Side-chain edits in a minibinder against a bacterial DUF5615 domain-containing protein

The site on this bacterial DUF5615 domain-containing protein mixes nonpolar helical surface with acidic and basic side chains and a nearby strand. A binder must cover the nonpolar part while leaving each polar group either a partner or access to water. Both the structures and the binding outcomes described here are computed by a model, and none is measured.

Target sequence: MPRRIQFHLDENVDPDIALALRQAGIDVTTTQGANLLAKSDQMQLDFANEQSRVLVTHDDDFLILNHQGVDHSGIVYCRKDTKSIGYIIRMLILLYEVATLEEMKDRIEYL

Starting binder, 72 residues: SKEELREKIKKLVRLLFAIVRGKDSDEIVSEAREVFKEVTGKDLTDDDIKYIKKNLGPSKVELIQFVREAMQ

Co-folded model of the target and the binder:
């Protein structure tokens, strides 16, 4: 059975998104809830990768880390204030339904 | 039912993803056309296939968006 993806949301992602994903039965961590607010972007990406979680972010510094060859379990990038919260939730739920851990490895999905 | 529709959408996205990656045997394309019709009520044309191969790449998000737009 292919493993379902799980998400990590950084601090810039609206906490209502984490709430809605959890209500849909999807396992989600957050930077604030994991006590990572004082940690570098590299350390946050490493935390997500260690747990095989797809990072959801508005911060393009994570895209820079990807271009530098840092391994990760997937990044979903959305430019801040360009999509509604409802749109982001719907797309993340559908991505959860169609993607595997293997398919997300070292990939960036743009919302 | 909603669950049946979700399963068909997942199958469709996987078939389109295979087509984008060049795994577009006659069987895969035929099944994608059938499921696309079931999900959207519309035909998946040769022009649609050219479009997704050229423009959407291996992104699952863009394929999901393509399907959702076709359902409207």
């Amino acid at each position: 059975m292919p493993r379902r993806i799980q998400f990590h949301l950084d601090e810039n992602v609206d906490p209502d998104i984490a709430l809605a994903l959890r209500q849909a039965g999807i396992d989600v961590t957050t930077t604030q809830g994991a006590n990572l607010l004082a940690k570098s972007d590299q350390m946050q990406l490493d935390f997500a990768n260690e747990q095989s979680r797809v990072l959801v972010t508005h911060d393009d510094d994570f895209l820079i880390l990807n271009h530098q060859g840092v391994d990760h379990s997937g990044i979903v990038y959305c430019r801040k204030d360009t999509k509604s919260i409802g749109y982001i939730i719907r797309m993340l739920i559908l991505l959860y339904e169609v993607a595997t851990l293997e398919e997300m490895k070292d990939r960036i999905e743009y919302l | 039912s909603k669950e049946e529709l979700r399963e068909k959408i997942k199958k469709l996205v996987r078939l389109l993803f295979a087509i984008v990656r060049g795994k577009d045997s006659d069987e895969i394309v035929s099944e994608a056309r059938e499921v696309f019709k079931e999900v959207t009520g519309k035909d998946l044309t040769d022009d649609d296939i050219k479009y997704i191969k050229k423009n959407l790449g291996p992104s699952k998000v863009e394929l999901i968006q393509f399907v959702r737009e076709a359902m409207q």

Each trial edits the parent sequence, meaning the best design so far, and is compared with it. Edits carry forward only where stated.

Trial 1 applies p.Lys10Leu/p.Arg14Tyr to binder helix 1, where Lys10 lies against target Glu97 and Val98, and Arg14 also meets Val98. The modelled interface deteriorates. The variant has no reliable placement on the target, so its contacts cannot be read, and neither edit can be blamed alone.

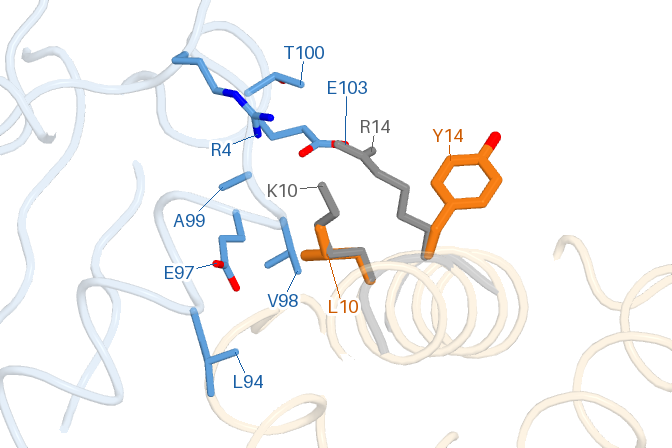
Edits p.Lys10Leu/p.Arg14Tyr are overlaid on the earlier pose near target Glu97, Val98 and Glu103, with old side chains gray, new ones orange and target residues blue. Each close-up shows one of several predicted models, with close polar atoms joined by dashes; only those that persist from model to model count as bonds in the text.

Trial 2 makes p.Lys60Leu in helix 4. The lysine touches target Val98, forms a salt bridge with Glu103 and has a backbone hydrogen bond to Glu109. The modelled interface improves, and the edit is kept. Leu60 retains the backbone bond and rests against target Leu95 and Ala99, while binder Pro58 gains a backbone hydrogen bond to target Arg107. Leucine probably suits these nonpolar surroundings well enough to outweigh the lost salt bridge.

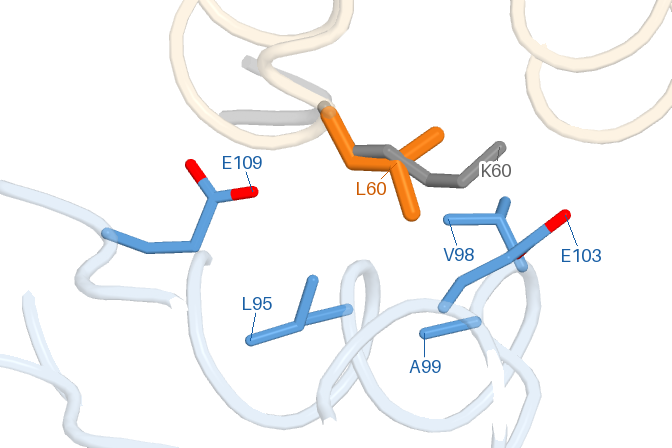
Edit p.Lys60Leu is shown with target Leu95, Ala99, Glu103 and Glu109.

In trial 3, p.Lys10Arg replaces a lysine that touches target Glu97 and Val98 and lies near the like charge of Arg4. The modelled interface deteriorates sharply, leaving no dependable pose. The larger guanidinium group may be hard to accommodate in this parent sequence, but no contacts are available to confirm that.

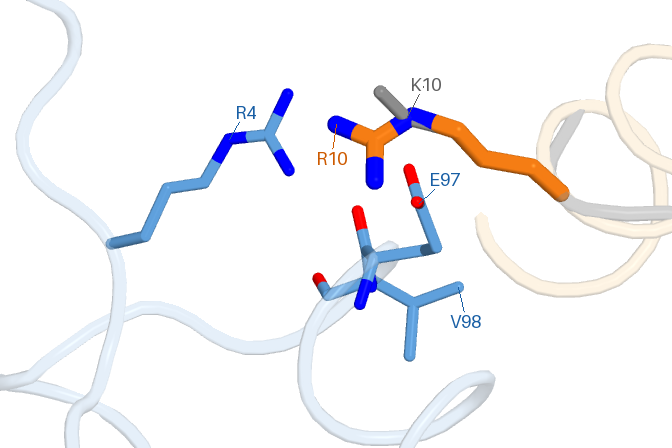
Edit p.Lys10Arg is overlaid on the earlier pose beside target Arg4, Glu97 and Val98.

Trial 4 introduces p.Arg14Ser. The arginine touches target Val98, hydrogen-bonds to its backbone and forms a salt bridge with Glu103. The modelled interface improves, and Ser14 joins the parent sequence. Its hydroxyl hydrogen-bonds to target Glu103. Binder Phe17, Leu60 and Arg68 gain contacts with target Arg107, Glu103 and Leu94, respectively, while helix 4 loses contacts with target Ala99, Met91 and Tyr87. The short side chain may let the binder settle differently while still giving the carboxylate a partner.

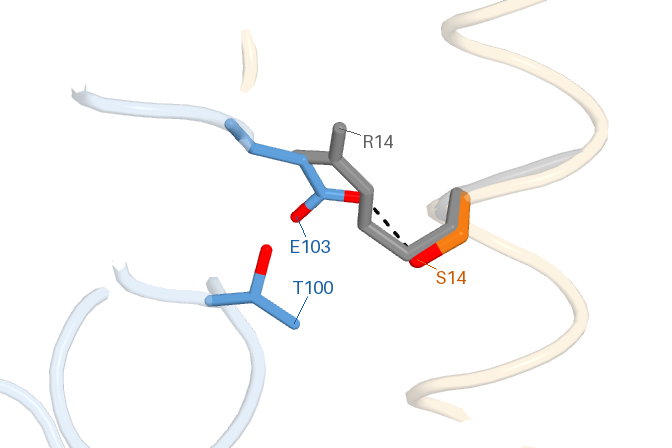
Edit p.Arg14Ser appears near target Thr100 and Glu103, with the old binder overlaid on the new pose.

Trial 5 tests p.Val61Tyr in helix 4, where valine contacts target Met91, Leu95 and Glu109 and has a backbone hydrogen bond to Glu109. The modelled interface deteriorates greatly, and the binder cannot be placed with confidence. A likely cause is that the ring is too bulky for a position held so close to the target strand.

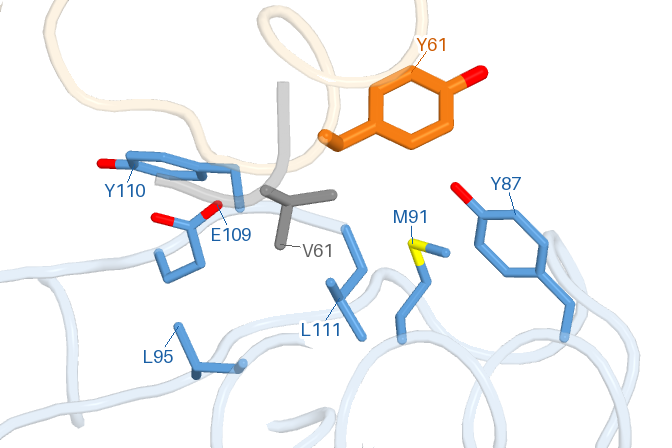
Edit p.Val61Tyr is shown among target Met91, Leu95, Glu109 and Leu111.

Trial 6 combines p.Arg6Asn/p.Phe17Trp in helix 1. Binder Arg6 sits near target Arg4, and Phe17 leans on target Glu103 and Arg107. A large deterioration of the modelled interface follows, with no trustworthy pose. Tryptophan may crowd the phenylalanine's site, although removing the arginine could equally be responsible.

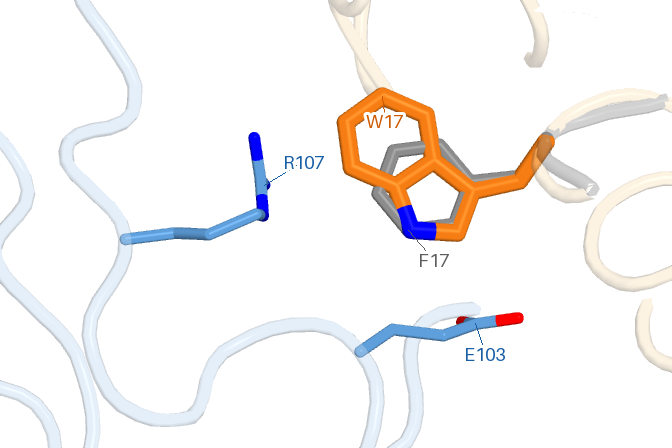
Edit p.Phe17Trp is overlaid on the earlier pose beside target Glu103 and Arg107.

Trial 7 makes p.Glu7Met/p.Val61His. Binder Glu7 has no steady target contact, whereas Val61 meets target Met91, Leu95 and Glu109. The modelled interface deteriorates severely and the placement becomes uncertain. As with tyrosine, a polar ring may fit poorly at position 61, though the methionine's contribution is not isolated.

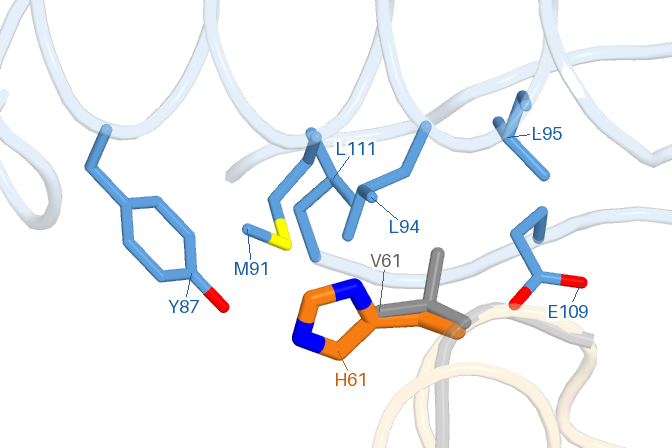
Edit p.Val61His is overlaid on the earlier pose among target Met91, Leu95 and Glu109.

In trial 8, p.Arg6Ser removes the binder's positive charge near target Arg4. The modelled interface deteriorates markedly. Ser6 makes no lasting contact, and the pose shifts. Binder Lys10 gains a salt bridge to target Glu97, and Ser14 and Phe17 reach target Val98 and Ala99, respectively. However, binder Lys10 and Val13 leave Val98, and Ser14 loses its bond to target Glu103. Arg6 may therefore help position helix 1 despite the nearby like charge.

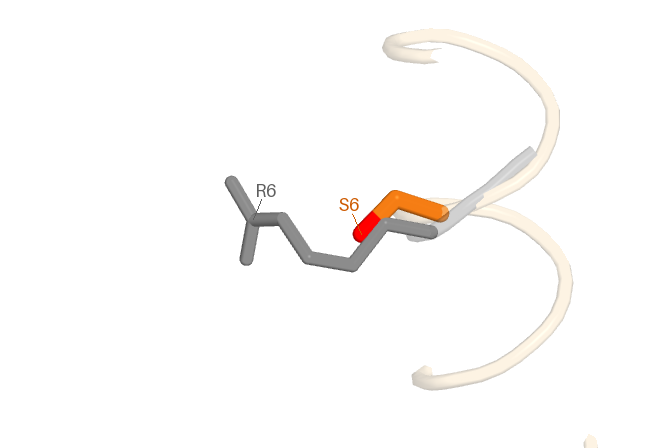
Edit p.Arg6Ser is shown with the old binder overlaid on the new pose and no target residue close enough to draw.

Trial 9 applies p.Lys10Phe/p.Ser14Arg, replacing a lysine on target Val98 and the serine bonded to target Glu103. Here the modelled interface deteriorates steeply. Phe10 touches target Glu97 and Val98, and Arg14 recovers its earlier contacts, salt bridge included. Binder Leu60 trades target Glu103 for Val98 and Ala99, while Ile64 and Arg68 lose target Val98 and Leu94, respectively. This partly reverses trial 4, suggesting that Arg14 unsettles helix 4, but the phenylalanine may contribute.

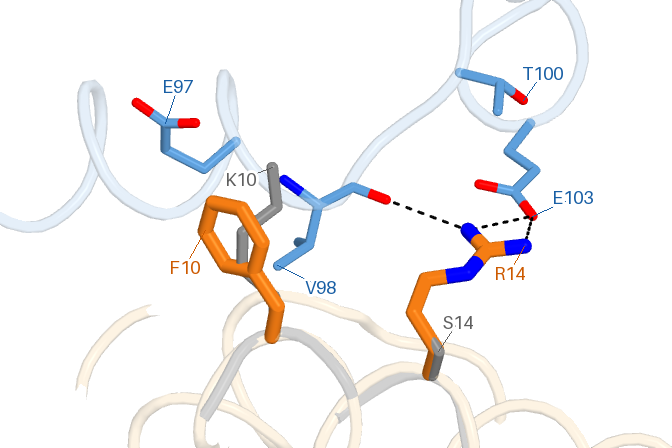
Edits p.Lys10Phe/p.Ser14Arg appear near target Glu97, Val98 and Glu103, with the old binder overlaid on the new pose.

Trial 10 pairs p.Lys10Arg/p.Gln65Leu. The lysine touches target Val98, and the glutamine, in helix 4, touches target Met91. The modelled interface improves, and both edits carry forward. Arg10 stays on Val98, while Leu65 spans target Met91 and Leu94, a nonpolar patch that plausibly suits leucine. Binder Arg6 now touches target Arg4 and hydrogen-bonds to the Glu97 backbone, although binder Val13 leaves Val98. The contrast with trial 3 suggests that the effect of Arg10 depends on context, here including Ser14 and Leu65, and neither new edit earns sole credit.

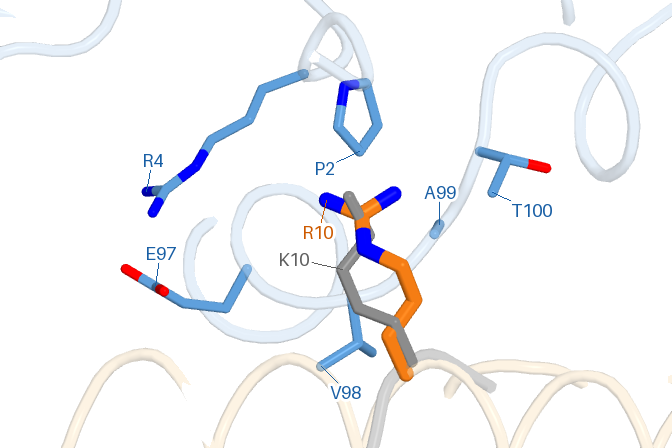
Edit p.Lys10Arg is shown with target Arg4, Glu97 and Val98.

Trial 11 introduces p.Arg6Tyr/p.Ser59Glu. The arginine contacts target Arg4 and the Glu97 backbone, and the serine, in the loop before helix 4, hydrogen-bonds to target Glu109. The modelled interface deteriorates strongly, and no reliable pose emerges. Repulsion between the new glutamate and Glu109 is one plausible cause, and loss of the arginine's contacts is another.

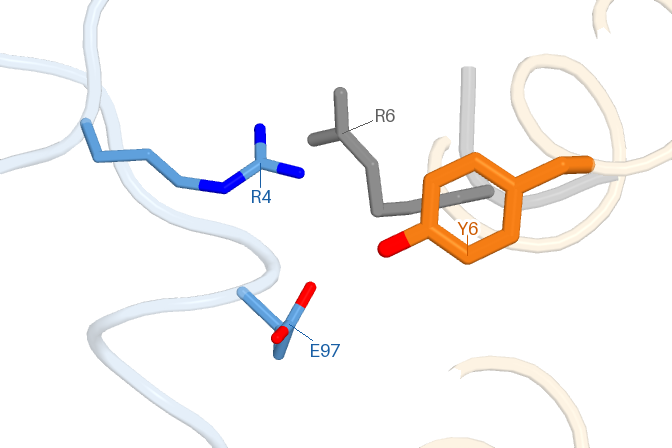
Edit p.Arg6Tyr is shown beside target Arg4 and Glu97.

Trial 12 makes p.Ser59Asn alone, replacing the hydroxyl bonded to target Glu109. The modelled interface deteriorates. Asn59 bonds to the backbone of target Tyr110 instead, which suggests that the shorter serine is better placed to meet the carboxylate.

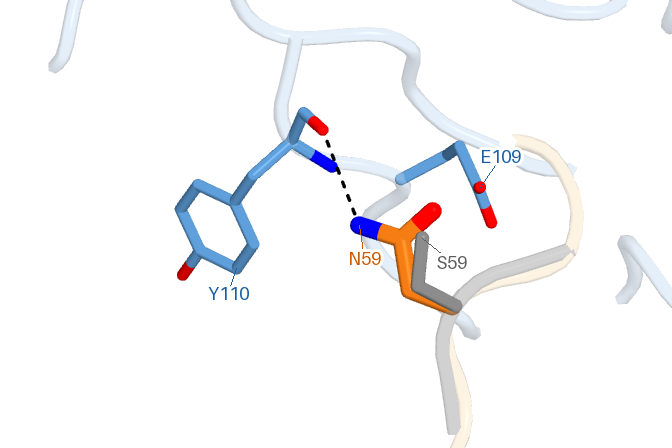
Edit p.Ser59Asn is shown with target Glu109 and Tyr110.

In trial 13, p.Val35Leu alters a helix 2 residue with no persistent target contact. The modelled interface is essentially unchanged, and the parent sequence keeps valine. Leucine also finds no steady partner, as expected for a conservative edit away from the site.

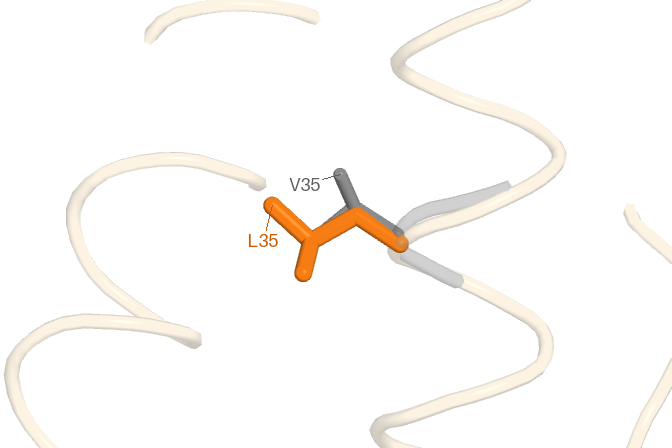
Edit p.Val35Leu is shown with no target residue near enough to draw.

Trial 14 tests p.Leu60Arg, where leucine lies against target Glu103 and has a backbone bond to Glu109. The modelled interface deteriorates drastically, with no credible placement. Although arginine could in principle pair with Glu103, this result and trial 2 suggest that a long, charged side chain suits the position poorly.

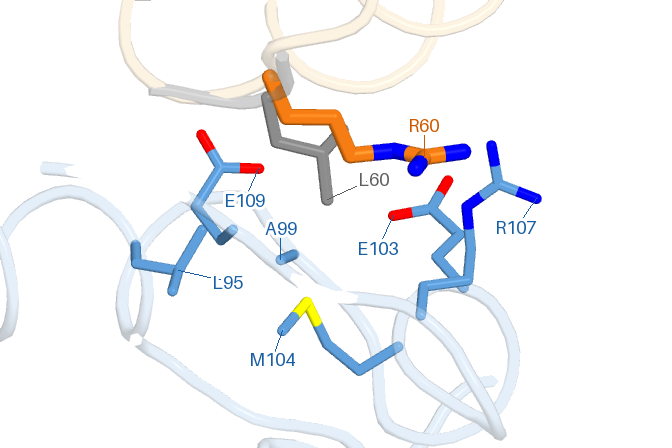
Edit p.Leu60Arg is shown among target Leu95, Glu103, Arg107 and Glu109.

Trial 15 applies p.Arg10Leu to the arginine resting on target Val98. The modelled interface deteriorates greatly, and the pose is unresolved. Leucine might seem a natural partner for valine, but this position also borders target Glu97 and may need a long side chain with a polar tip.

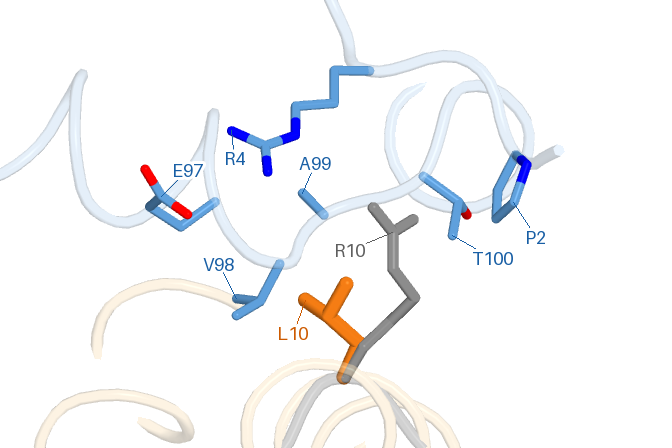
Edit p.Arg10Leu is overlaid on the earlier pose near target Arg4, Glu97 and Val98.

Trial 16 combines p.Ile9Tyr/p.Glu62Lys. The isoleucine only grazes target Val98, and the glutamate has no regular target partner. With this pair the modelled interface improves, and both enter the parent sequence. Tyr9 lies against Val98, binder Val13 returns to it, and binder Arg10 touches target Glu97 and bonds to its backbone as Arg6 loses its contacts. Fuller coverage of Val98 is a likely reason. Lys62 makes no steady contact, but a longer-range effect of its charge cannot be excluded.

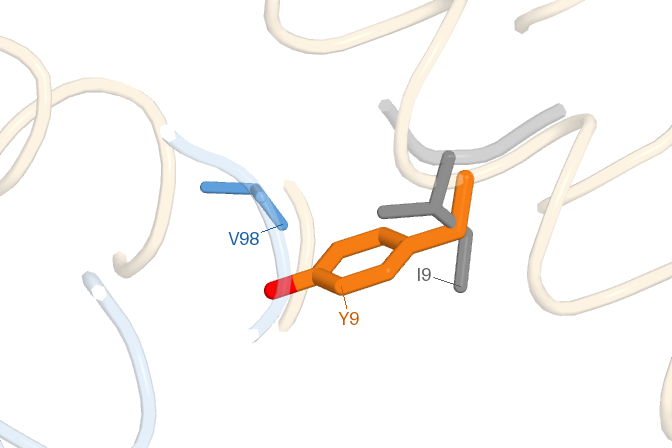
Edit p.Ile9Tyr is shown beside target Val98.

Trial 17 makes p.Leu60Lys/p.Arg68Met. The leucine touches target Leu95 and Glu103 and has a backbone bond to Glu109, while the arginine rests on target Leu94 near the like charge of Arg90. The modelled interface deteriorates sharply and yields no dependable pose. This fits the earlier results for positive charge at position 60, and leaves the effect of Met68 unknown.

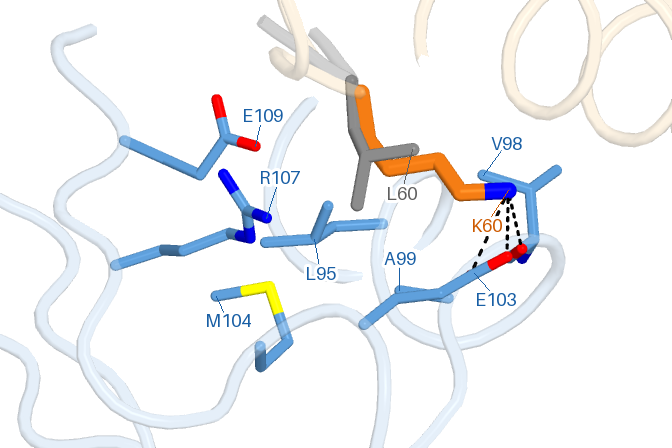
Edit p.Leu60Lys is shown among target Leu95, Ala99, Glu103 and Glu109.

Trial 18 introduces p.Arg10Val/p.Leu60Ile. The arginine touches target Met1, Glu97 and Val98, bonds to the Glu97 backbone and lies near Arg4; the leucine meets target Leu95, Glu103 and Glu109. The result is a large deterioration of the modelled interface. Val10 still touches Glu97 and Val98 but lacks the hydrogen bond. Ile60 keeps the backbone bond to Glu109 and contacts target Leu95, Val98 and Ala99, while binder Ser14 and Phe17 lose target Glu103 and Arg107, respectively. Either the shorter side chain at 10 or the altered branching at 60 could disturb the fit.

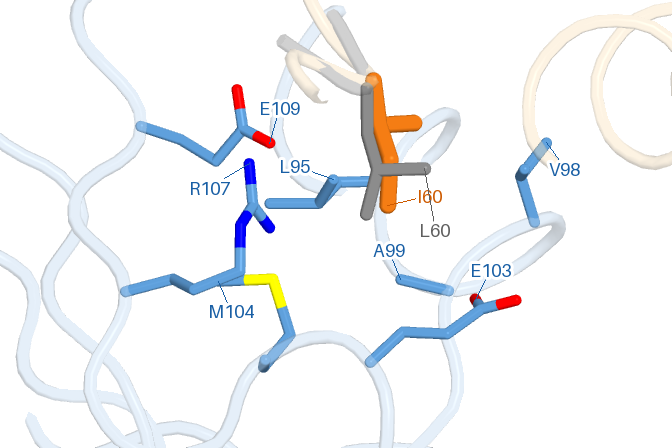
Edit p.Leu60Ile is shown among target Leu95, Val98, Ala99 and Glu109.

The best design overall comes from trial 16 and carries p.Ile9Tyr/p.Lys10Arg/p.Arg14Ser/p.Lys60Leu/p.Glu62Lys/p.Gln65Leu. Its modelled interface is confidently predicted and greatly improved over the start.

Final binder: SKEELREKYRKLVSLLFAIVRGKDSDEIVSEAREVFKEVTGKDLTDDDIKYIKKNLGPSLVKLILFVREAMQ

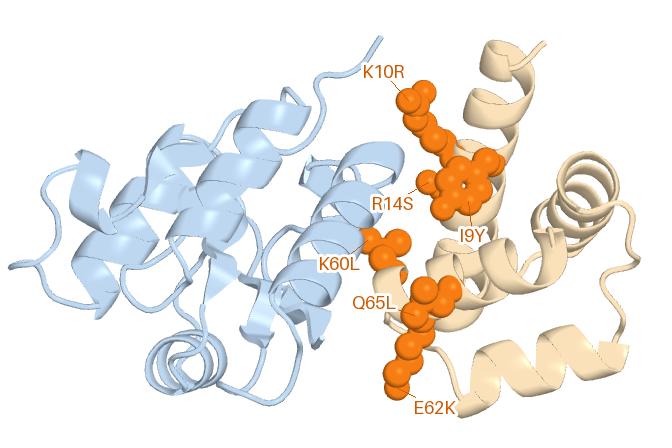
The whole final complex is shown with the target pale blue, the binder pale orange and side chains that differ from the start as orange spheres.

The predictions favor a binder that holds the target strand through hydrogen bonds and covers the neighboring helix with aliphatic side chains. Binder Pro58 makes a backbone bond to target Arg107, Leu60 and Val61 do so to target Glu109, and Ser59 adds a further bond to Glu109. Leucine is preferred at 60 and compact valine at 61. With binder Ile64, Leu65 and Arg68, they cover target Met91, Leu94, Leu95 and Leu111. On helix 1, the favored arrangement surrounds target Val98 with Tyr9, Arg10 and Val13, offers a small hydroxyl at 14 to target Glu103, and lays Phe17 against target Arg107. Support for Tyr9, Arg10 and Leu65 as improvements comes only from paired edits.

The predictions disfavor positive charge at 60, bulky rings at 61, replacement of Ser59 and a return to arginine at 14, even where a salt bridge is on offer. They also favor keeping Arg6 and a long basic side chain at 10, avoiding nonpolar replacements there, with the choice between lysine and arginine apparently depending on the rest of the binder.